A tryptophan on one of the target's β-strands sat in the middle of this binding site, with a hydrophobic stretch of helix to one side and an aromatic loop to the other. The target was a UspA domain-containing protein from a Dehalococcoidia bacterium, and the binder was a 65-residue minibinder. Every structure and binding effect described here was computed, and none was measured.

The target sequence: MRIRGRVLEQDTTKTILLPICGTEVDESAFSVAAWLAKASKSSVRALHVIEVSRDKPLDADLGEEADVGEQILEKIENLAKAEKCPIQAGIIQARSAGHAIVQEAQIRNVQTIVLGTSKIKGTAGDYFGRTVSHILRNSDCDVIIWRGGTYGQVSTERVE

The starting binder: MKRSKVKVEKGIIKAKIEDEEIEAKNNIIFNDGDYLYVIKGDEIYTFPLEKDKKKFPKEVLKYLR

Predicted starting complex, target first:
Amino acid sequence: MRIRGRVLEQDTTKTILLPICGTEVDESAFSVAAWLAKASKSSVRALHVIEVSRDKPLDADLGEEADVGEQILEKIENLAKAEKCPIQAGIIQARSAGHAIVQEAQIRNVQTIVLGTSKIKGTAGDYFGRTVSHILRNSDCDVIIWRGGTYGQVSTERVE
Amino acid sequence: MKRSKVKVEKGIIKAKIEDEEIEAKNNIIFNDGDYLYVIKGDEIYTFPLEKDKKKFPKEVLKYLR
């Protein structure tokens, strides 16, 4: 058990977990993660989760979805290469993206989770949505939620 | 400077944003409109976003662990 006031200078290699869903928010979420990784001398772990319906085995052959997932991660890997950001990427199949992300953060001893979202304020229900709310309630690390994609919201406008 | 209602109960952050409640075990940073919000413990801090709207304010690093 570590005691407060004792610091190992080489002890902290930090990982930033970046879930990627294949939408335009991915690039802006990656930009936040990459910036944070540079500022904190850490690396990015990009994760794409394929949710498997309960009607199918968890290890079902989802070849088309896996091919799409590889394309999604390749785009992020290319962005990371261009910015010289250390990155590792992976695809997993799970029943729930929220549970998978929390578990991955625990297994990898993740310091920060960066989530991209395009949720439009004013839609009914959960402010962040089911997956993000689950991550917030259950993660042992800080969470950044970034809405940087195209906003398709209707806002109160001045008279036109 | 205005603060939204935030409280901590047994290590769980509870915040109300408009009509919605959120719960979190740890600090939350998110943008909404032209502002960035940092919820840390029972406090909320607000930062204006720059014109490009896609960059994280460097001052927020003070609130990350």

That tryptophan was W146. In the starting model, binder residues N27 and I29 paired backbone to backbone with its strand at V143 and I145. The binder's F56, K58, L61 and L64 covered the target helix carrying V32, W35 and L36, while its E20, I22 and F30 met the target's Y127 and F128. A script chose the edits, and each step was made on and compared with the current lead, initially this design.

The first step was F56Y, which would probably leave binding about where it was. In a binder loop, phenylalanine had touched the target's V32, W35, I144 and W146, whereas tyrosine kept only W146. A hydroxyl has little to offer such a greasy patch, yet the lost contacts carried no clear cost. The starting design remained the lead.

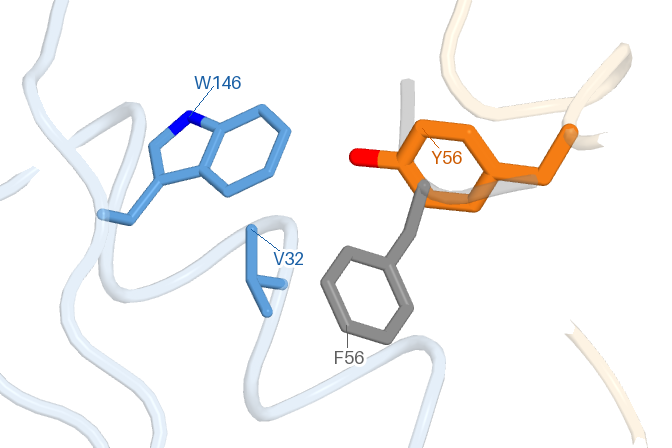
F56Y near target V32 and W146, with the old binder laid onto the new pose, the old side chain gray, the new one orange and target residues blue. Here and below, any dashes link polar atoms that lie close in one sampled model; the text follows the consensus of the predictions, so the two can differ.

Next came E23H, N31Q and Y63F, which together lowered predicted binding. The binder's H23 added a hydrogen bond to target R137, and F63, like the tyrosine before it, only grazed target D142. On the binder's pairing strand, the longer Q31 made backbone bonds with the target's I145 and R147 but lost asparagine's hydrogen bond to Y151. That loss may have mattered, though no edit could be singled out, and all three were dropped.

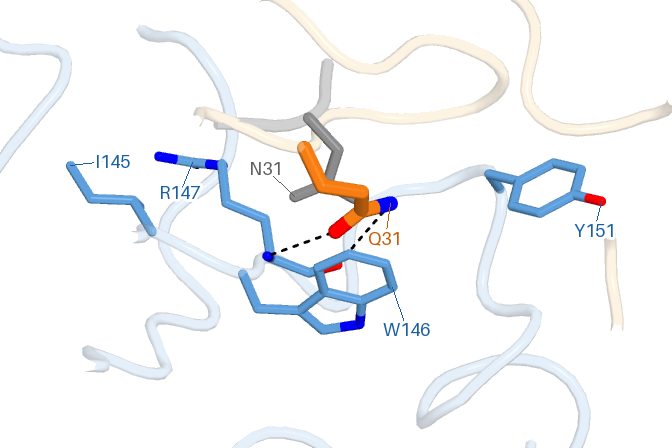
N31Q beside the target's I145, W146, R147 and Y151.

For I29P, the model predicted far poorer binding. Isoleucine had rested against target I144 while its backbone bonded to V143 and I145, and with proline no reliable complex emerged. Proline has no amide hydrogen to donate and fits badly within a β-strand, so it probably broke the pairing between the two proteins.

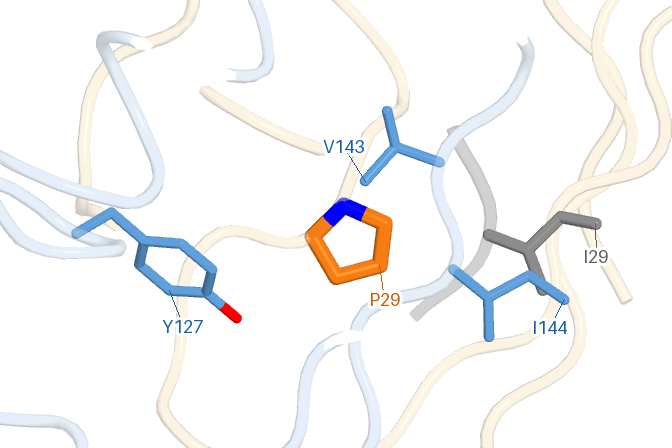
The I29P variant laid onto the earlier pose, with target Y127, V143 and I144.

With D32Y, binding would probably be little changed. The binder's loop aspartate had made a hydrogen bond to target Y127 and a salt bridge to R147. Tyrosine gave these up and leaned against Y127 instead. Either the new packing compensated or the polar contacts had been worth little, and the edit was not kept.

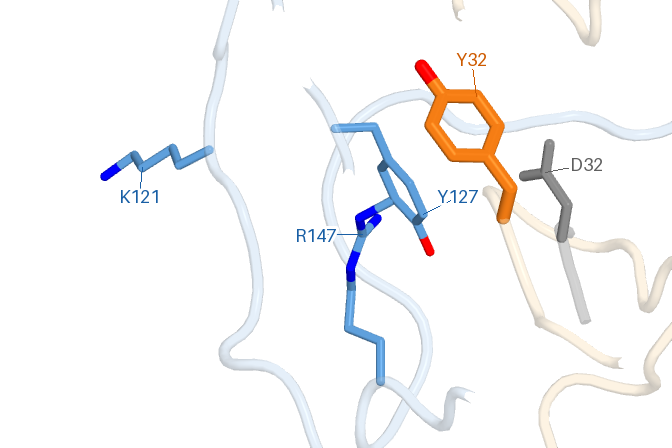
D32Y with the target's K121, Y127 and R147.

In the next step, F56I held predicted binding steady. Isoleucine still reached the target's W35, I144 and W146, losing only V32. Taken with the tyrosine result, this suggested that binder position 56 could accept different large side chains and did not need an aromatic ring. The lead kept its phenylalanine.

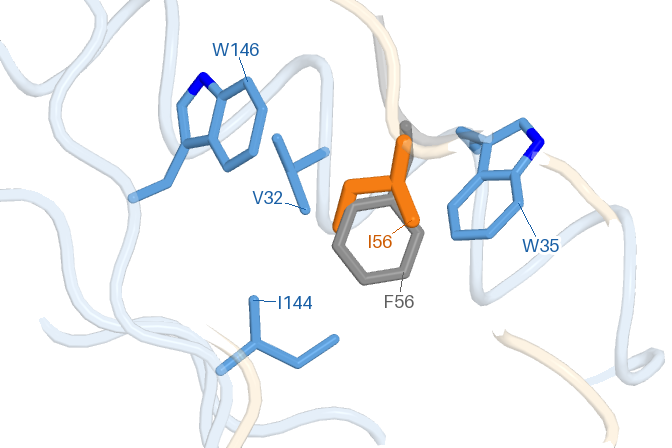
F56I among target V32, W35, I144 and W146.

When N27Y, F30W and F56Y were evaluated together, binding was predicted to be much weaker. No trustworthy pose was found. The binder's N27 had bonded to target D142 and V143, and its F30 had nestled among Y127, F128 and I145. Since F56Y alone had been tolerated, suspicion fell on the added bulk at 27 or 30, both along the paired segment, but the combination left this unresolved.

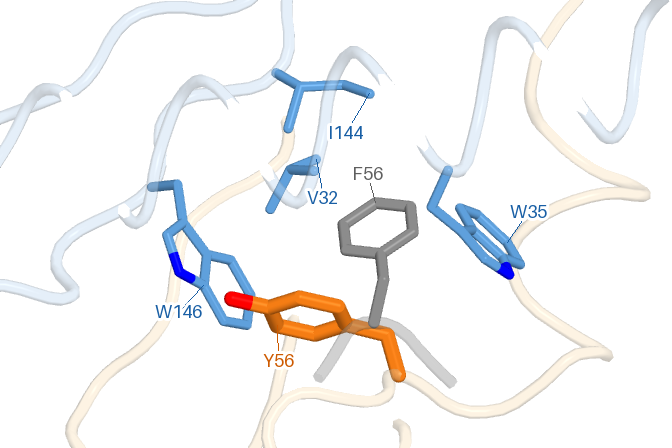
F56Y in the variant laid onto the earlier pose, with target V32, W35, I144 and W146.

If N27G were made, binding would probably improve. Asparagine had met target D142 with its side chain. Glycine bonded to D142 through its backbone and kept the pairing with V143, while the binder's K40 gained a salt bridge to D142. Removing the side chain may have given the lysine room, or eased the turn into the binder's strand. This design became the current lead.

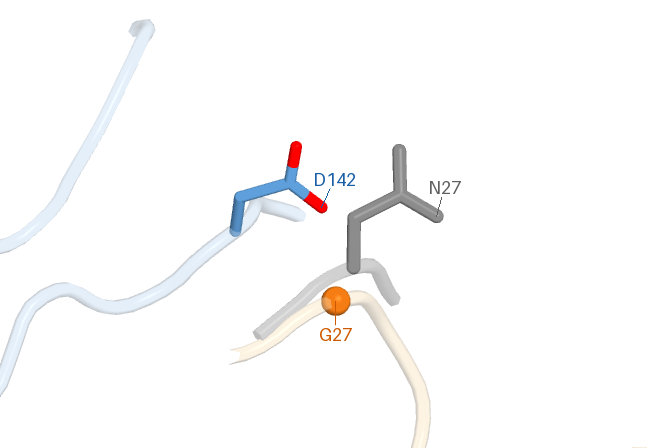
N27G next to the target's D142.

The combination of N26F, G27I and K53E sharply reduced predicted binding. The model no longer placed the binder with confidence. Its N26 had hydrogen-bonded to the backbone of target S139, which a phenylalanine side chain cannot do, and isoleucine put a branched group where glycine had just helped. Binder K53 had hardly reached target W146, so the first two edits were the likelier causes, and the lead stood.

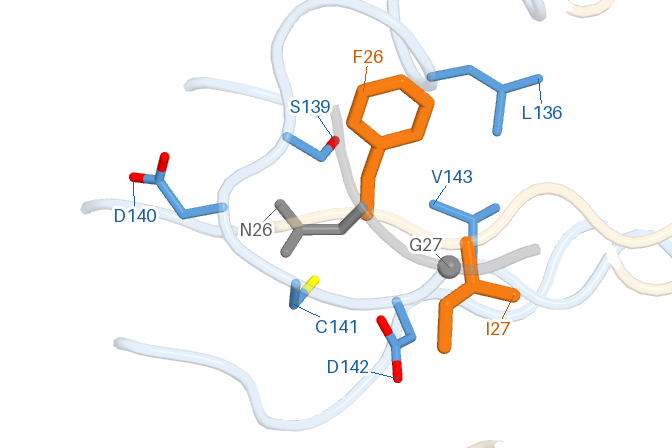
N26F and G27I in the variant laid onto the earlier pose, with target L136, S139, D140, C141, D142 and V143.

Modelling K55P suggested essentially unchanged binding. The binder's loop lysine had only brushed target W146, while proline settled against V32, W35 and W146. Its nonpolar ring suited that surface, but the binder's D32 also lost its hydrogen bond to target Y127 and its salt bridge to R147. The changes may have offset each other, and the lead stayed as it was.

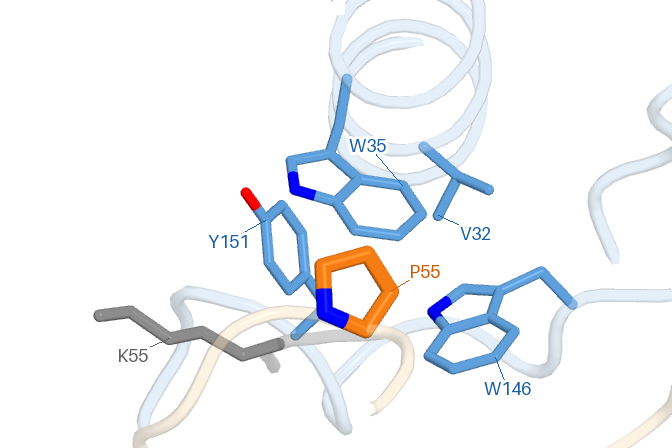
K55P with target V32, W35, W146 and Y151.

Making E23K would probably leave binding much the same. Glutamate, on a binder strand, had both lain against target R137 and formed a salt bridge with it. Lysine kept only the packing, and the binder's E18 lost its salt bridge to target K121. These charge pairs apparently contributed little, and the lead was again unchanged.

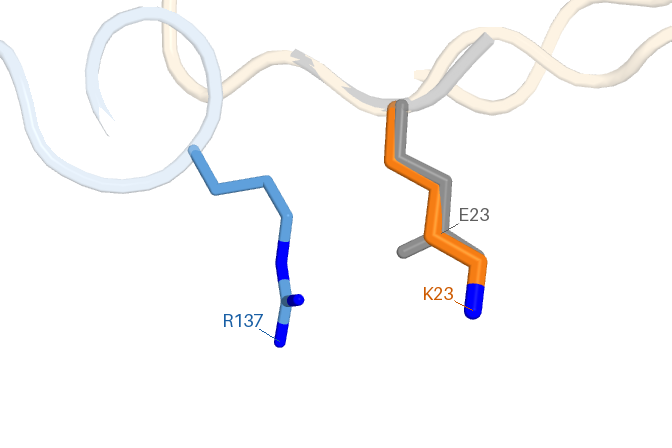
E23K beside the target's R137.

Here E50D, K54F and K55P together raised predicted binding. The binder's K54 had scarcely met target W146, but F54 lay against S31, V32 and W146, and P55 again covered V32, W35 and W146. Binder position 50 made no lasting contact with either side chain. Because K55P alone had been neutral, the phenylalanine was the most plausible source of the gain, perhaps with proline holding the loop in place, though it was never tested alone. All three edits entered the current lead.

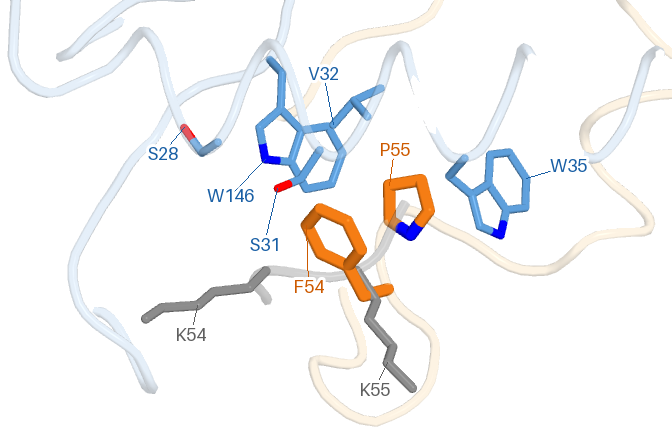
K54F and K55P with target S28, S31, V32, W35 and W146, the old binder laid onto the new pose.

Evaluating A24N, K25H and N31F gave far weaker predicted binding. This variant had no dependable pose. In the lead, the binder's A24 had rested on target L136, its K25 had formed a salt bridge with D140, and its N31 had lain along W146 and R147. The edits put a polar group against a leucine, removed a reliable positive charge and added a large ring on the pairing strand. Any of these could have been responsible, and none was kept.

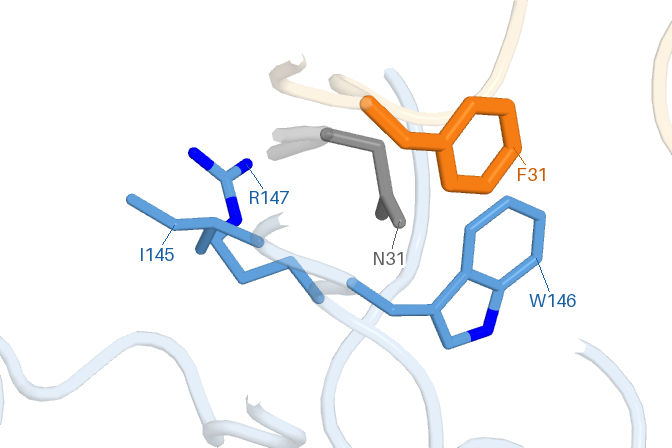
N31F beside target I145, W146 and R147.

With D32G, binding would probably be severely compromised. By now the binder's aspartate held target R147 through a backbone hydrogen bond, and glycine barely reached R147 or Y151. Farther off, binder F54 lost its contact with target W146. Tyrosine had been tolerated here in an earlier lead, so the missing charge was an unlikely explanation. More plausibly, glycine made the end of the strand too flexible. The aspartate stayed.

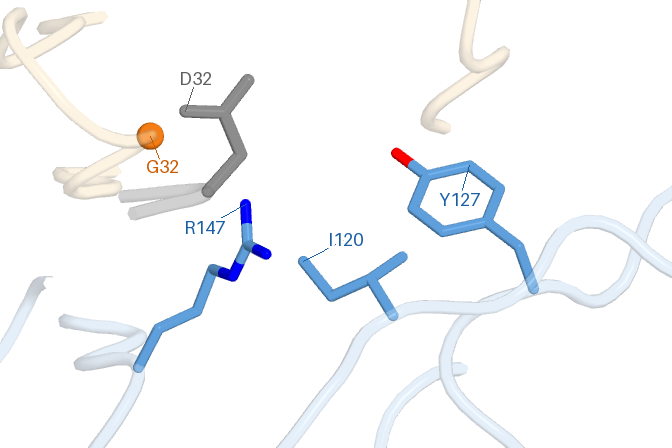
D32G with the target's I120, Y127 and R147.

E23K then returned on the newer lead, where it increased predicted binding. As before, the binder's lysine lay against target R137 without glutamate's salt bridge, and the binder's E21 now sat close to the like-charged target D126. Nothing in these contacts explained the gain. The edit was carried into the current lead, and its earlier neutral result suggested that its value depended on the rest of the binder.

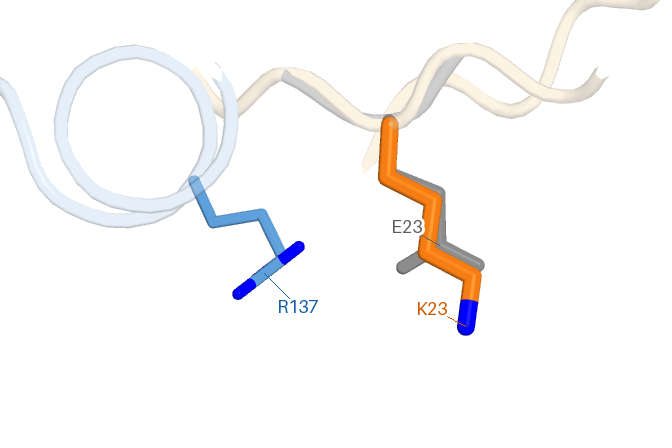
E23K against target R137.

Modelling I29L suggested no real change in binding. Leucine preserved both the backbone pairing with target V143 and I145 and the packing against I144. Set beside the proline result, this implied that an intact strand backbone mattered more than the exact shape of the hydrophobic side chain. The lead retained isoleucine.

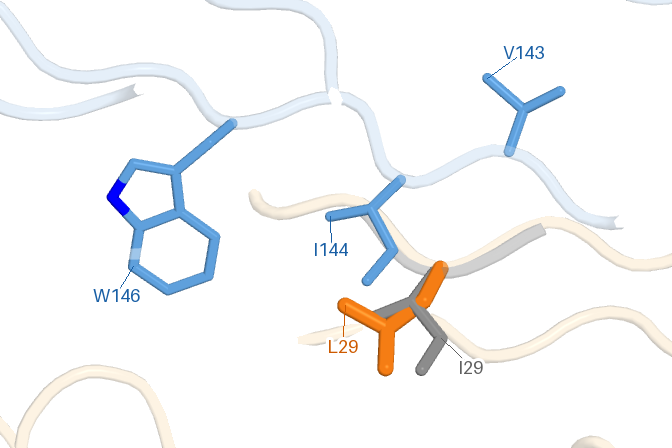
I29L with the target's V143, I144 and W146.

If A24G were made, binding would probably fall steeply. Alanine's methyl group had touched target L136, and glycine made no stable contact. The binder's E21, on the same strand, also lost its backbone pairing with target G125 and Y127. Losing one methyl group thus seemed both to uncover the leucine and to loosen the strand, so the edit was discarded.

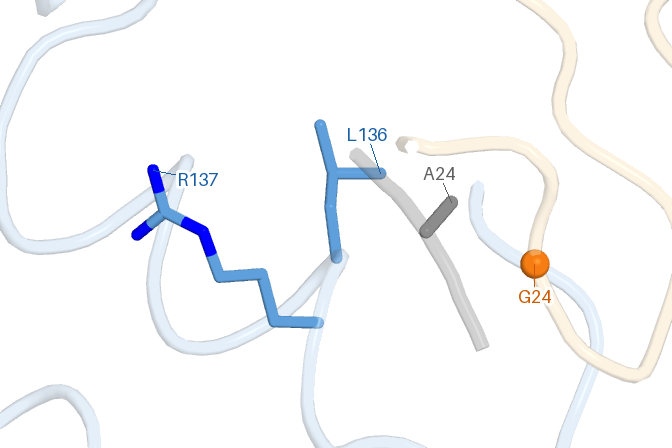
A24G near target L136 and R137.

Together, E21A, P57V and L61P greatly lowered predicted binding. No convincing complex was obtained. The binder's E21 had paired with the target through its backbone, which alanine could also do, and P57 had only skimmed target W35. Binder L61, however, had packed against target W35 and L36 from within a helix, which proline tends to break. That made L61P the chief suspect, without isolating it, and the lead was unchanged.

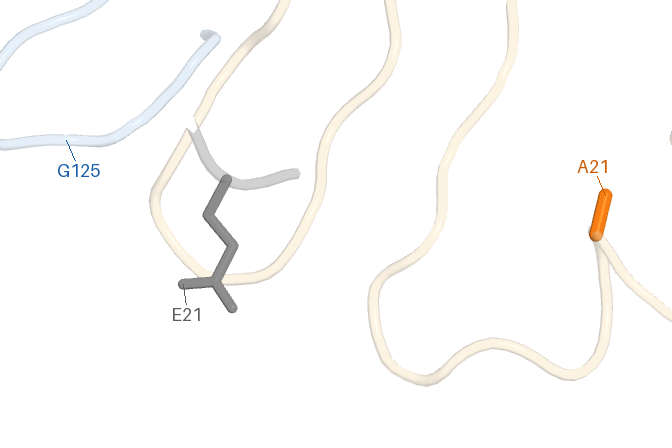
E21A in the variant laid onto the earlier pose, near target G125.

Evaluating K40D gave much poorer predicted binding. The lysine, on a binder strand, had formed a salt bridge with target D142, and aspartate made no lasting contact. The binder's N31 also lost its hold on target R147. Replacing the partner of D142 with another acid probably turned attraction into repulsion, and the edit was not adopted.

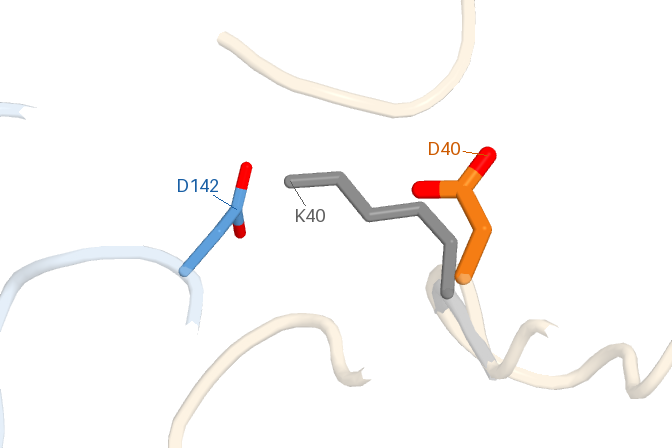
K40D near the target's D142.

The best design overall carried E23K, N27G, E50D, K54F and K55P. It had a confidently modelled interface and was predicted to bind far better than the start.

Its sequence: MKRSKVKVEKGIIKAKIEDEEIKAKNGIIFNDGDYLYVIKGDEIYTFPLDKDKFPFPKEVLKYLR

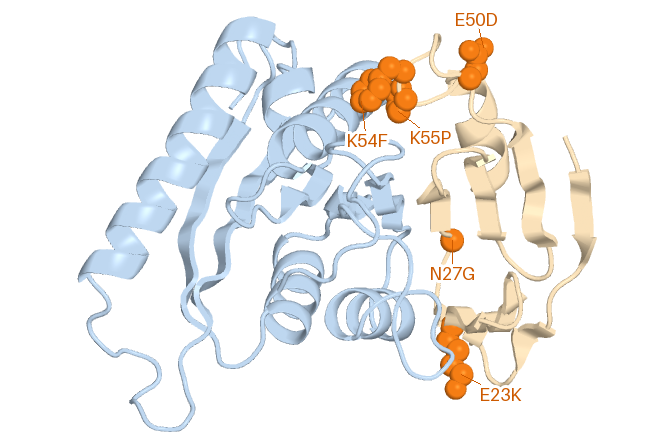
The final complex, with the target pale blue, the binder pale orange and the side chains that differ from the start as orange spheres.

For this target, the predictions favored a binder that paired its backbone with the V143 to R147 strand. Binder position 29 suited isoleucine or leucine, with F30 beside it resting on the target's Y127, F128 and I145. At the entrance to that strand, they favored glycine at binder position 27 and a positive side chain at 40 facing target D142. The binder's K25 and N26 supplied further polar contacts to the target loop around D140, though neither was tested alone.

The predictions also favored nonpolar cover over the target's V32, W35 and W146, provided by the binder's F54 and P55, a large side chain at 56 and the helical L61. Alanine at binder position 24 suited target L136, and lysine at 23 helped only in the later lead. The edits to avoid were proline in the pairing strand, glycine at 24 or 32 and an acid at 40. With less certainty, since they came only in combinations, the same went for bulky residues at 26, 27, 30 or 31 and proline in the binder's helix.